Scientist: The target is the mycobacterial molybdopterin synthase sulfur carrier subunit: MTQVSDESAGIQVTVRYFAAARAAAGAGSEKVTLRSGATVAELIDGLSVRDVRLATVLSRCSYLRDGIVVRDDAVALSAGDTIDVLPPFAGG

The starting binder is an antibody Fv: VH: EVQLQQSGAELVRPGALVKLSCKASGFTLSDVMMHWVKQRPEQGLELIGWILSDVNIIIYDPKFQDKASITADTSSNTAYLQLSSLTSEDTAVYYCARHTKVGLQYWGQGTTLTVSS VL: DIKMTQSPSSMSASLGESVTITCKASRDIDDFVSWYQQKPWKSPKTLIYYADKLSDGVPSRFSGSGSGQDYSLTISSLESDDTATYYCLQDHSMLLTFGSGTKLELK

Co-folded model of the target and the binder:
């Protein structure tokens, strides 16, 4: 039984999917609600458990949090953050 | 705090090559998507392309794929736009801009390029 | 790629009036639209992002609205300082595209 406090202190972030990640997700973007203090790693894990095809693509992606490359996915998310999901590219 | 300082105006002849620079301060340039935008007189804004050098992504609008070369130098925290085979159609103001969740939030002051015979 | 059709291309209005500028995207862009003001010889400045969110330091007489493919910028209580060219921008795709711009002149 999941306990929800009166504070229901979830945060909402927006995930934007590009190129192959968009195809795998079946959407260009989505809003995701997470616990307060959730990390980028937790977000990616949560998205990955939905679908094996999506999980495979996500394992190869780079991520930006509000336009800055995520090097340490243990960083905590904040409400209103935008996470860009960029799959690898064959060249420019 | 966040600033983008672009190189000075250029006057060049057709057929030449020019390299424009955009020095970033207040943030690490390689961590962000840095865009180059062209604006011809009395015309709108056009994306040339962008670079995210930390992960080796460079994207060009197809119209500029054979005209422009975008690079970055992490040690000097500077992005570059090289334009080749210049014609009068390249006469424009060129901006660098940093993308964030707010869109193209931070802009350089622009560099005027004039291509004149 | 996503085309942004902006209208009108130019307009004139009087101080204190309200004007609306529109952008139509060639496909659903999930509110990933921003609006810019550019004054002569200056770089663009963000007014609105995520369709309806006011950028820091921008007066509340600027507002954005819309969803899906259809988006608008409204400027209420026009001031002389609002003489500028306005652009929409989509960043839903990896290749950002601008609307063609709207030149606003005050009488």

Where do they meet?

Colleague: On the target's strands and loops, plus helical Arg22. The heavy chain covers the target's hydrophobic Leu64, Val69 and Phe89 and pairs charges with its Asp66 and Arg71. The light chain meets the target's Arg16, Arg22, Ser29 and Phe89. Numbering runs sequentially along each chain rather than by an antibody scheme. All structures and outcomes here are model predictions, and experiments could differ.

Scientist: Is this binder improved by heavy-chain L52M?

Colleague: It appears not; predicted binding worsens sharply. Heavy-chain Leu52, in CDR-H2, rests against the target's Val69. With methionine, no reliable complex emerges. A longer, more flexible side chain may fit poorly here, though there are no new contacts to check that against.

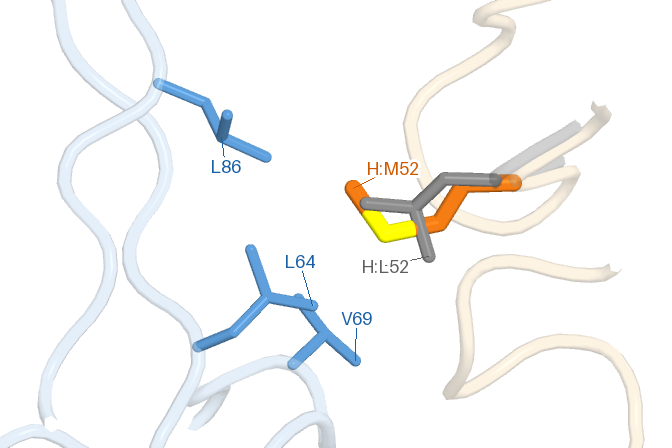
Heavy-chain L52M, with the old side chain gray, the new one orange, and target Leu64, Val69 and Leu86 blue. The close-ups each come from a single predicted structure, whose polar contacts are dashed; a bond that most other predictions lack is treated as absent in the text.

Scientist: Is binding preserved, improved, or reduced following heavy-chain L52W?

Colleague: Greatly reduced, in the prediction. Again the antibody finds no convincing placement. Tryptophan is hydrophobic too, so I infer that shape matters, and its rings may need more room than there is beside the target's Val69.

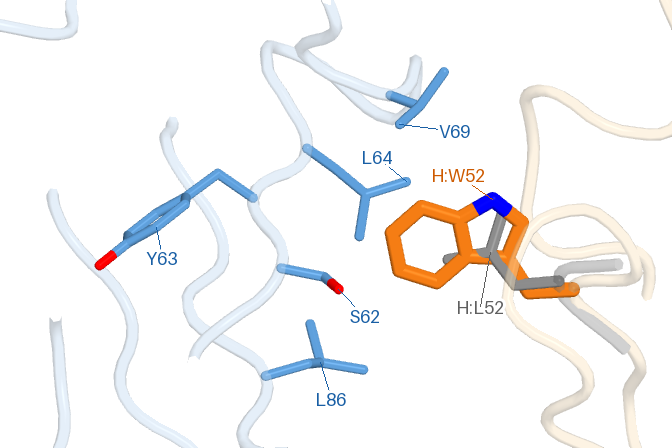
Heavy-chain L52W with target Ser62, Tyr63, Leu64, Val69 and Leu86.

Scientist: Briefly: heavy-chain K101G with light-chain S93R, and binding?

Colleague: The pair is predicted to impair it. Heavy-chain Lys101, in CDR-H3, forms a salt bridge with the target's Asp66 and lies against its Thr82; glycine only grazes that surface. Light-chain Ser93 has no lasting contact, while arginine there presses against the target's Arg22, bringing positive charges together. Either change could hurt, and a new hydrogen bond from light-chain Tyr50 to the target's Lys31 does not make up the loss.

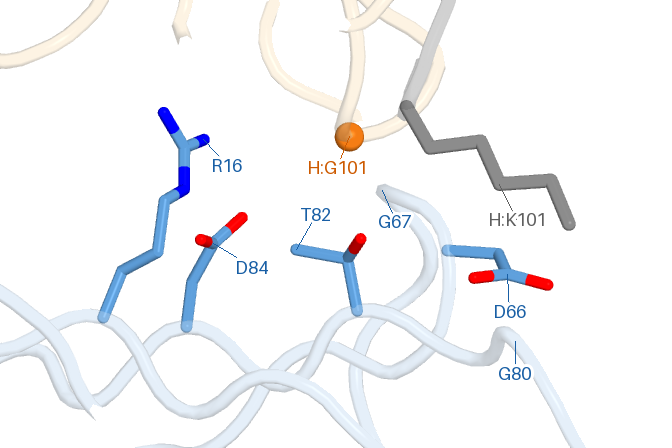
Heavy-chain K101G with target Arg16, Asp66, Gly67, Gly80, Thr82 and Asp84.

Scientist: Does light-chain D30Y improve the binder?

Colleague: It appears not; predicted binding hardly changes. Light-chain Asp30, in CDR-L1, only brushes the target's Gly28 and Ser29. Tyrosine lies against the target's Ala27 and Gly28, but covering these small residues seems to earn little. The starting design remains the running best.

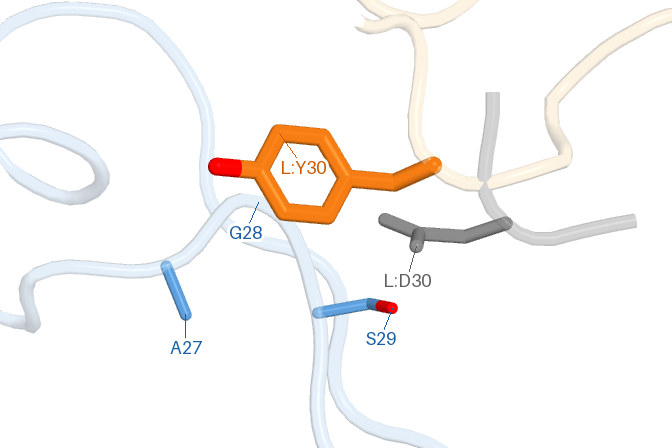
Light-chain D30Y with target Ala27, Gly28 and Ser29.

Scientist: Is binding preserved, improved, or reduced after light-chain D91Q?

Colleague: Preserved, by the prediction. Light-chain Asp91, in CDR-L3, has a salt bridge to the target's Arg16, whereas neutral glutamine makes only glancing contact with the target's Arg16 and Phe18. Perhaps the bridge barely repays the cost of taking its charges out of water. Aspartate stays.

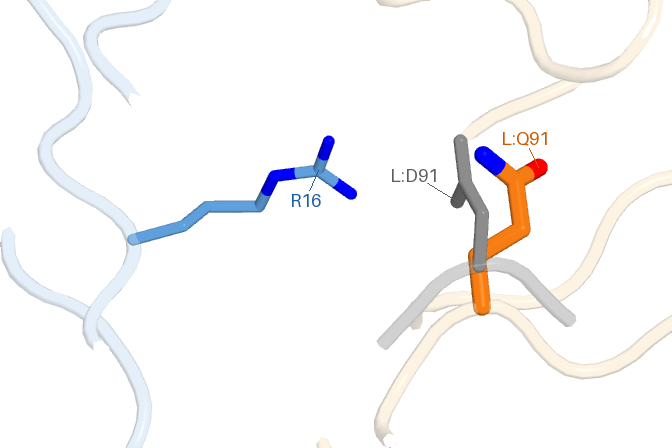
Light-chain D91Q with target Arg16.

Scientist: Briefly: light-chain D30E and binding?

Colleague: It improves predicted binding, and this variant becomes the running best. Glutamate carries aspartate's charge one carbon farther. It settles against the target's Gly28 and hydrogen-bonds to the backbone of Gly28 and Ser29, as well as to the serine's side chain. Since tyrosine adds packing without benefit, the gain probably comes from placing hydrogen-bond acceptors within reach.

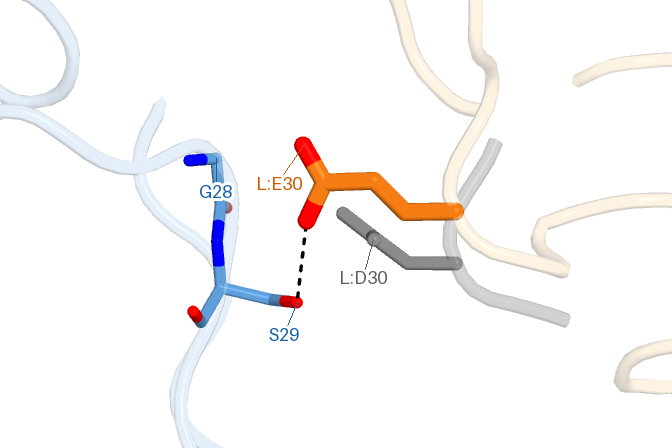
Light-chain D30E with target Gly28 and Ser29.

Scientist: Is the running best improved by heavy-chain D31S?

Colleague: It appears not; computed binding is about the same. Heavy-chain Asp31, in CDR-H1, makes a backbone-to-backbone hydrogen bond with the target's Val69 and a salt bridge with its Arg71. Serine keeps the backbone bond and loses the bridge. Meanwhile, heavy-chain Val55 meets the target's Val69, and light-chain Arg27 no longer sits near the target's like-charged Arg22. These shifts may offset the loss. The swap is not kept.

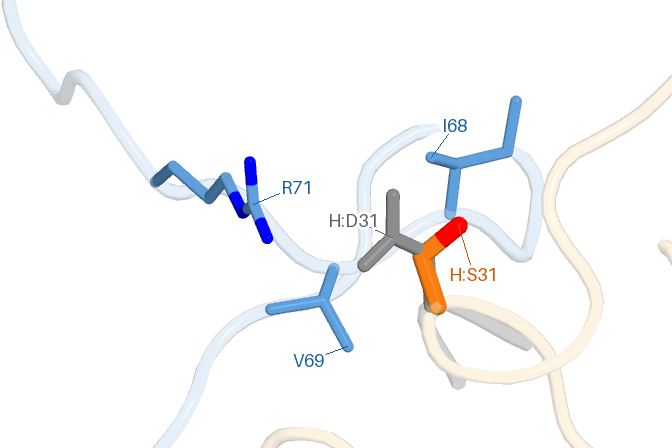
Heavy-chain D31S with target Ile68, Val69 and Arg71.

Scientist: Is binding preserved, improved, or reduced following heavy-chain D54L with light-chain H92F?

Colleague: Improved, as modelled, so both enter the running best. At heavy-chain 54, aspartate touches the target's Val69 and forms a salt bridge with its Arg71; leucine gives up the bridge and packs against both. At light-chain 92, phenylalanine loses histidine's side-chain hydrogen bond to the target's Arg22, keeps the backbone bond and packing, and also reaches the target's Gly28. Arginine's aliphatic stem and flat head can suit nonpolar partners, which may explain the gain, but neither swap can be credited alone.

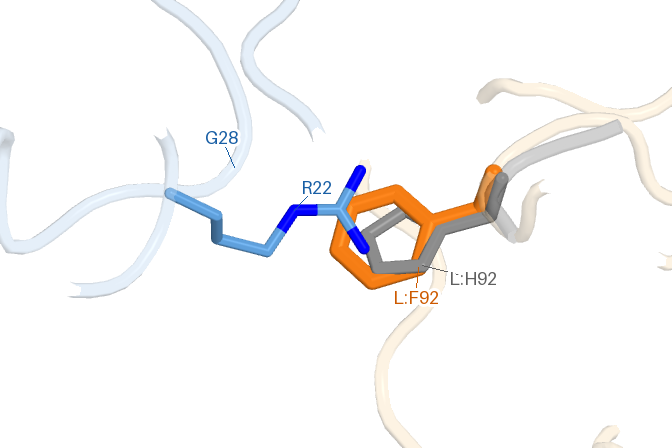
Light-chain H92F with target Arg22 and Gly28.

Scientist: Briefly: heavy-chain T28D and binding?

Colleague: No real effect is predicted. Heavy-chain Thr28, in CDR-H1, has no persistent contact. Aspartate adds a salt bridge to the target's Arg71, and heavy-chain Asp31 now packs against the target's Val69. As with removing a bridge to that arginine, adding one seems to matter little, so threonine stays.

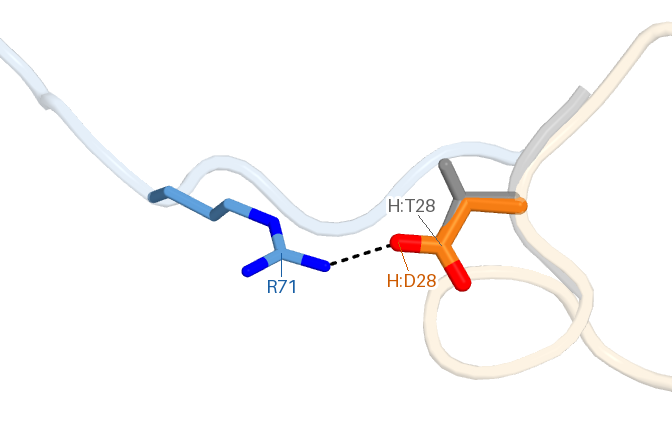
Heavy-chain T28D with target Arg71.

Scientist: Is this binder improved by heavy-chain I58L with light-chain M94E?

Colleague: It appears so; predicted binding strengthens, and this becomes the running best. Light-chain Met94, in CDR-L3, lies against the target's Phe18 and Leu86. Glutamate instead packs on the target's Ala19 and Phe89, hydrogen-bonds to the Ala19 backbone and forms a salt bridge with its Arg22. Heavy-chain 58 goes from no regular contact to skimming the target's Gly92.

Elsewhere, heavy-chain Trp50, heavy-chain Ile59 and light-chain Tyr50 gain packing on the target's Leu86, Phe89 and Lys31, respectively, while heavy-chain Lys101 leaves its Thr82. The glutamate's polar bonds are a plausible cause, but the swaps come together.

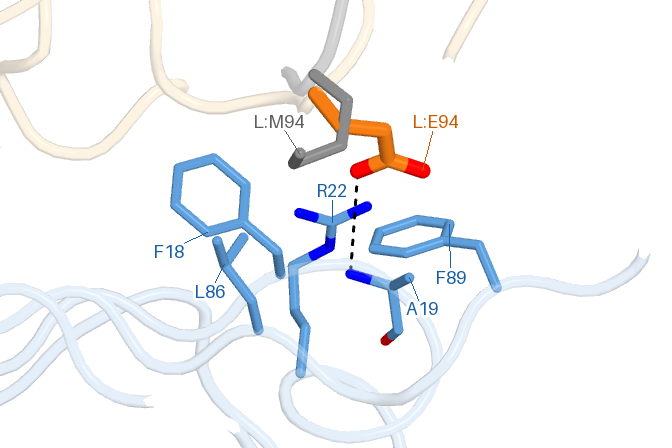
Light-chain M94E with target Phe18, Ala19, Arg22, Leu86 and Phe89.

Scientist: Is binding preserved, improved, or reduced following heavy-chain L52K with light-chain Y50F?

Colleague: Severely reduced, according to the prediction, with no dependable binding arrangement. In the running best, heavy-chain Leu52 contacts the target's Leu64 and Val69, and light-chain Tyr50, in CDR-L2, contacts its Lys31. Phenylalanine removes only a hydroxyl, whereas lysine brings length and charge to a hydrophobic patch. Given methionine and tryptophan there, I suspect the lysine, though this variant cannot isolate it.

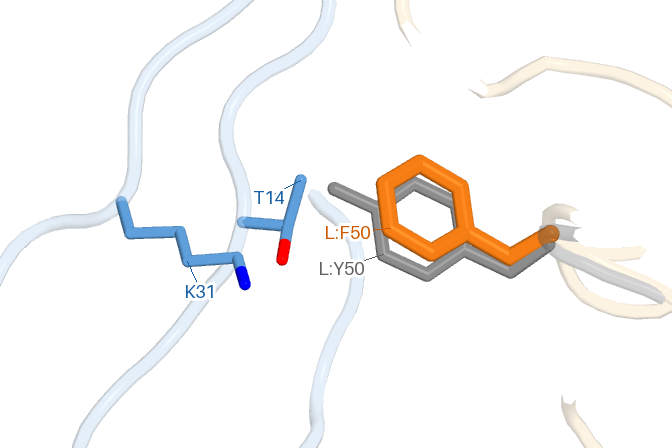
Light-chain Y50F, laid onto the earlier design's pose, with target Thr14 and Lys31.

Scientist: Briefly: heavy-chain L58A with light-chain F32D, and binding?

Colleague: Together they impair predicted binding. Light-chain Phe32, in CDR-L1, covers the target's Arg16 and Ser29; aspartate scarcely reaches that arginine, despite its opposite charge. Alanine at heavy-chain 58 loses the faint touch on the target's Gly92. Heavy-chain Trp50 and Ile57 also come off the target's Leu86, and light-chain Tyr50 off its Lys31. Losing the aromatic ring may loosen the interface, although the alanine could contribute.

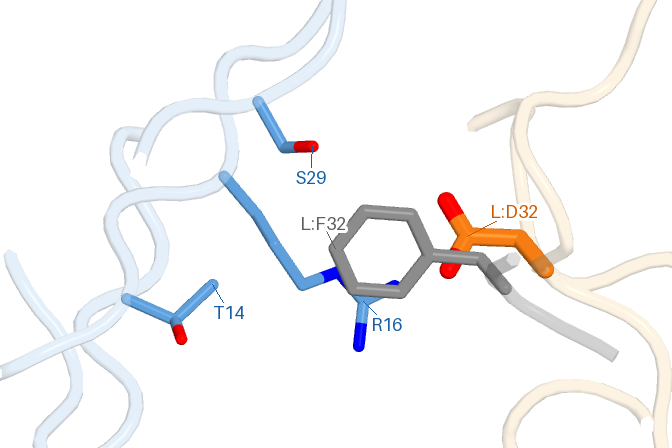
Light-chain F32D with target Thr14, Arg16 and Ser29.

Scientist: Do heavy-chain L54H and light-chain Y50L improve the binder?

Colleague: It appears not; expected binding stays level, and neither is kept. Histidine retains leucine's packing on the target's Val69 and Arg71 and adds a hydrogen bond to the arginine. Leucine at light-chain 50 loses tyrosine's contact with the target's Lys31 and only grazes its Thr82. Light-chain Glu94 gains the target's Phe18, while heavy-chain Trp50 loses its Leu86. Both positions may be tolerant, or the effects may cancel.

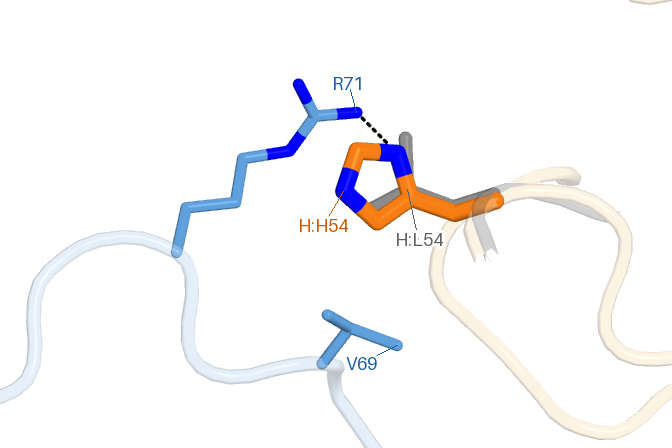
Heavy-chain L54H with target Val69 and Arg71.

Scientist: Is binding preserved, improved, or reduced with light-chain F32W?

Colleague: Preserved, as computed. Tryptophan keeps phenylalanine's packing on the target's Arg16 and Ser29, extends to its Thr14 and Thr82, and hydrogen-bonds to the serine. Heavy-chain Lys101 also regains the target's Thr82. Either ring seems adequate, and the contacts don't explain why the extra coverage brings no gain. Phenylalanine stays.

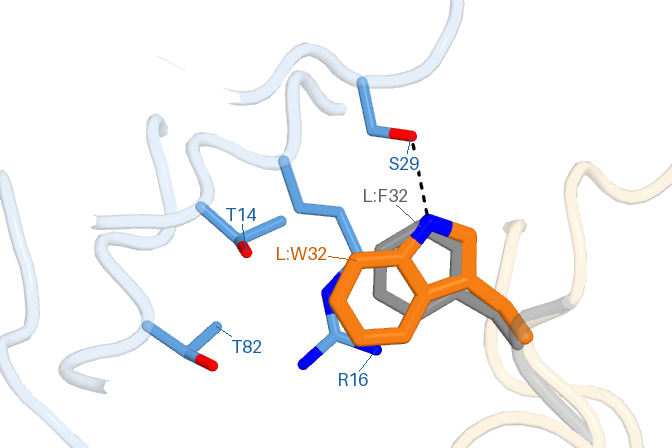
Light-chain F32W with target Thr14, Arg16, Ser29 and Thr82.

Scientist: Briefly: heavy-chain L52V and binding?

Colleague: Little predicted effect, so leucine stays. Valine gives up the packing on the target's Leu64 and Val69, only brushing its Val69 and Leu86. Light-chain Glu94 picks up the target's Phe18, and light-chain Phe92 loses its backbone bond to the target's Arg22. This position apparently accepts a smaller branched side chain much more readily than a longer or bulkier one.

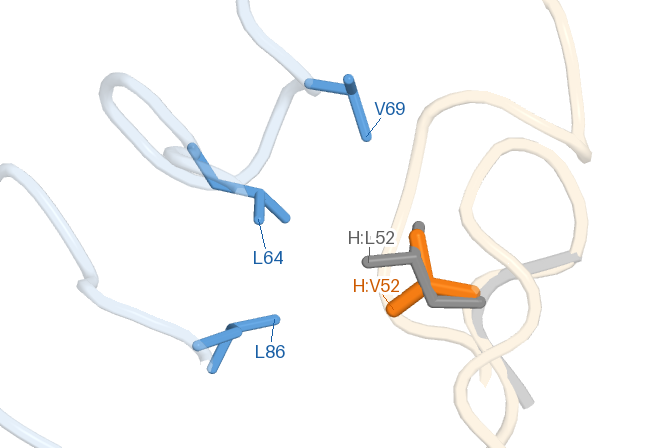
Heavy-chain L52V with target Leu64, Val69 and Leu86.

Scientist: Which design is best overall?

Colleague: The one carrying heavy-chain D54L and I58L with light-chain D30E, H92F and M94E. Its modelled interface is confident, and it is predicted to bind far better than the start: VH: EVQLQQSGAELVRPGALVKLSCKASGFTLSDVMMHWVKQRPEQGLELIGWILSLVNILIYDPKFQDKASITADTSSNTAYLQLSSLTSEDTAVYYCARHTKVGLQYWGQGTTLTVSS VL: DIKMTQSPSSMSASLGESVTITCKASRDIEDFVSWYQQKPWKSPKTLIYYADKLSDGVPSRFSGSGSGQDYSLTISSLESDDTATYYCLQDFSELLTFGSGTKLELK

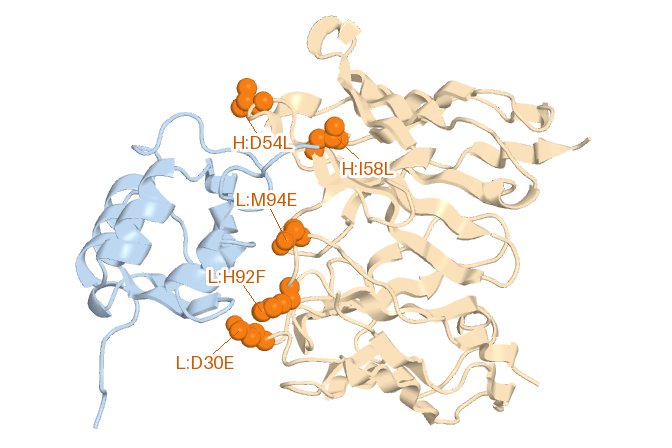
The whole final complex, with the target pale blue, the binder pale orange, and side chains that differ from the start as orange spheres.

Scientist: What does this target want from a binder?

Colleague: The predictions favor hydrophobic heavy-chain cover over the target's Leu64, Val69, Leu86 and Phe89, with compact leucine or valine at heavy-chain 52 and leucine or histidine at heavy-chain 54. They favor glutamate at light-chain 30, where it reaches the backbone of the target's Gly28 and Ser29.

On the evidence of paired swaps, they also favor light-chain Phe92 and Glu94 around the target's Arg22, an aromatic light-chain 32 over its Arg16, and heavy-chain Lys101 beside its Asp66.

Avoid long or bulky side chains at heavy-chain 52, and probably added positive charge near the target's Arg22. Don't count on extra contacts alone: added packing can leave predicted binding unchanged, as can gaining or losing a salt bridge to the target's Arg71.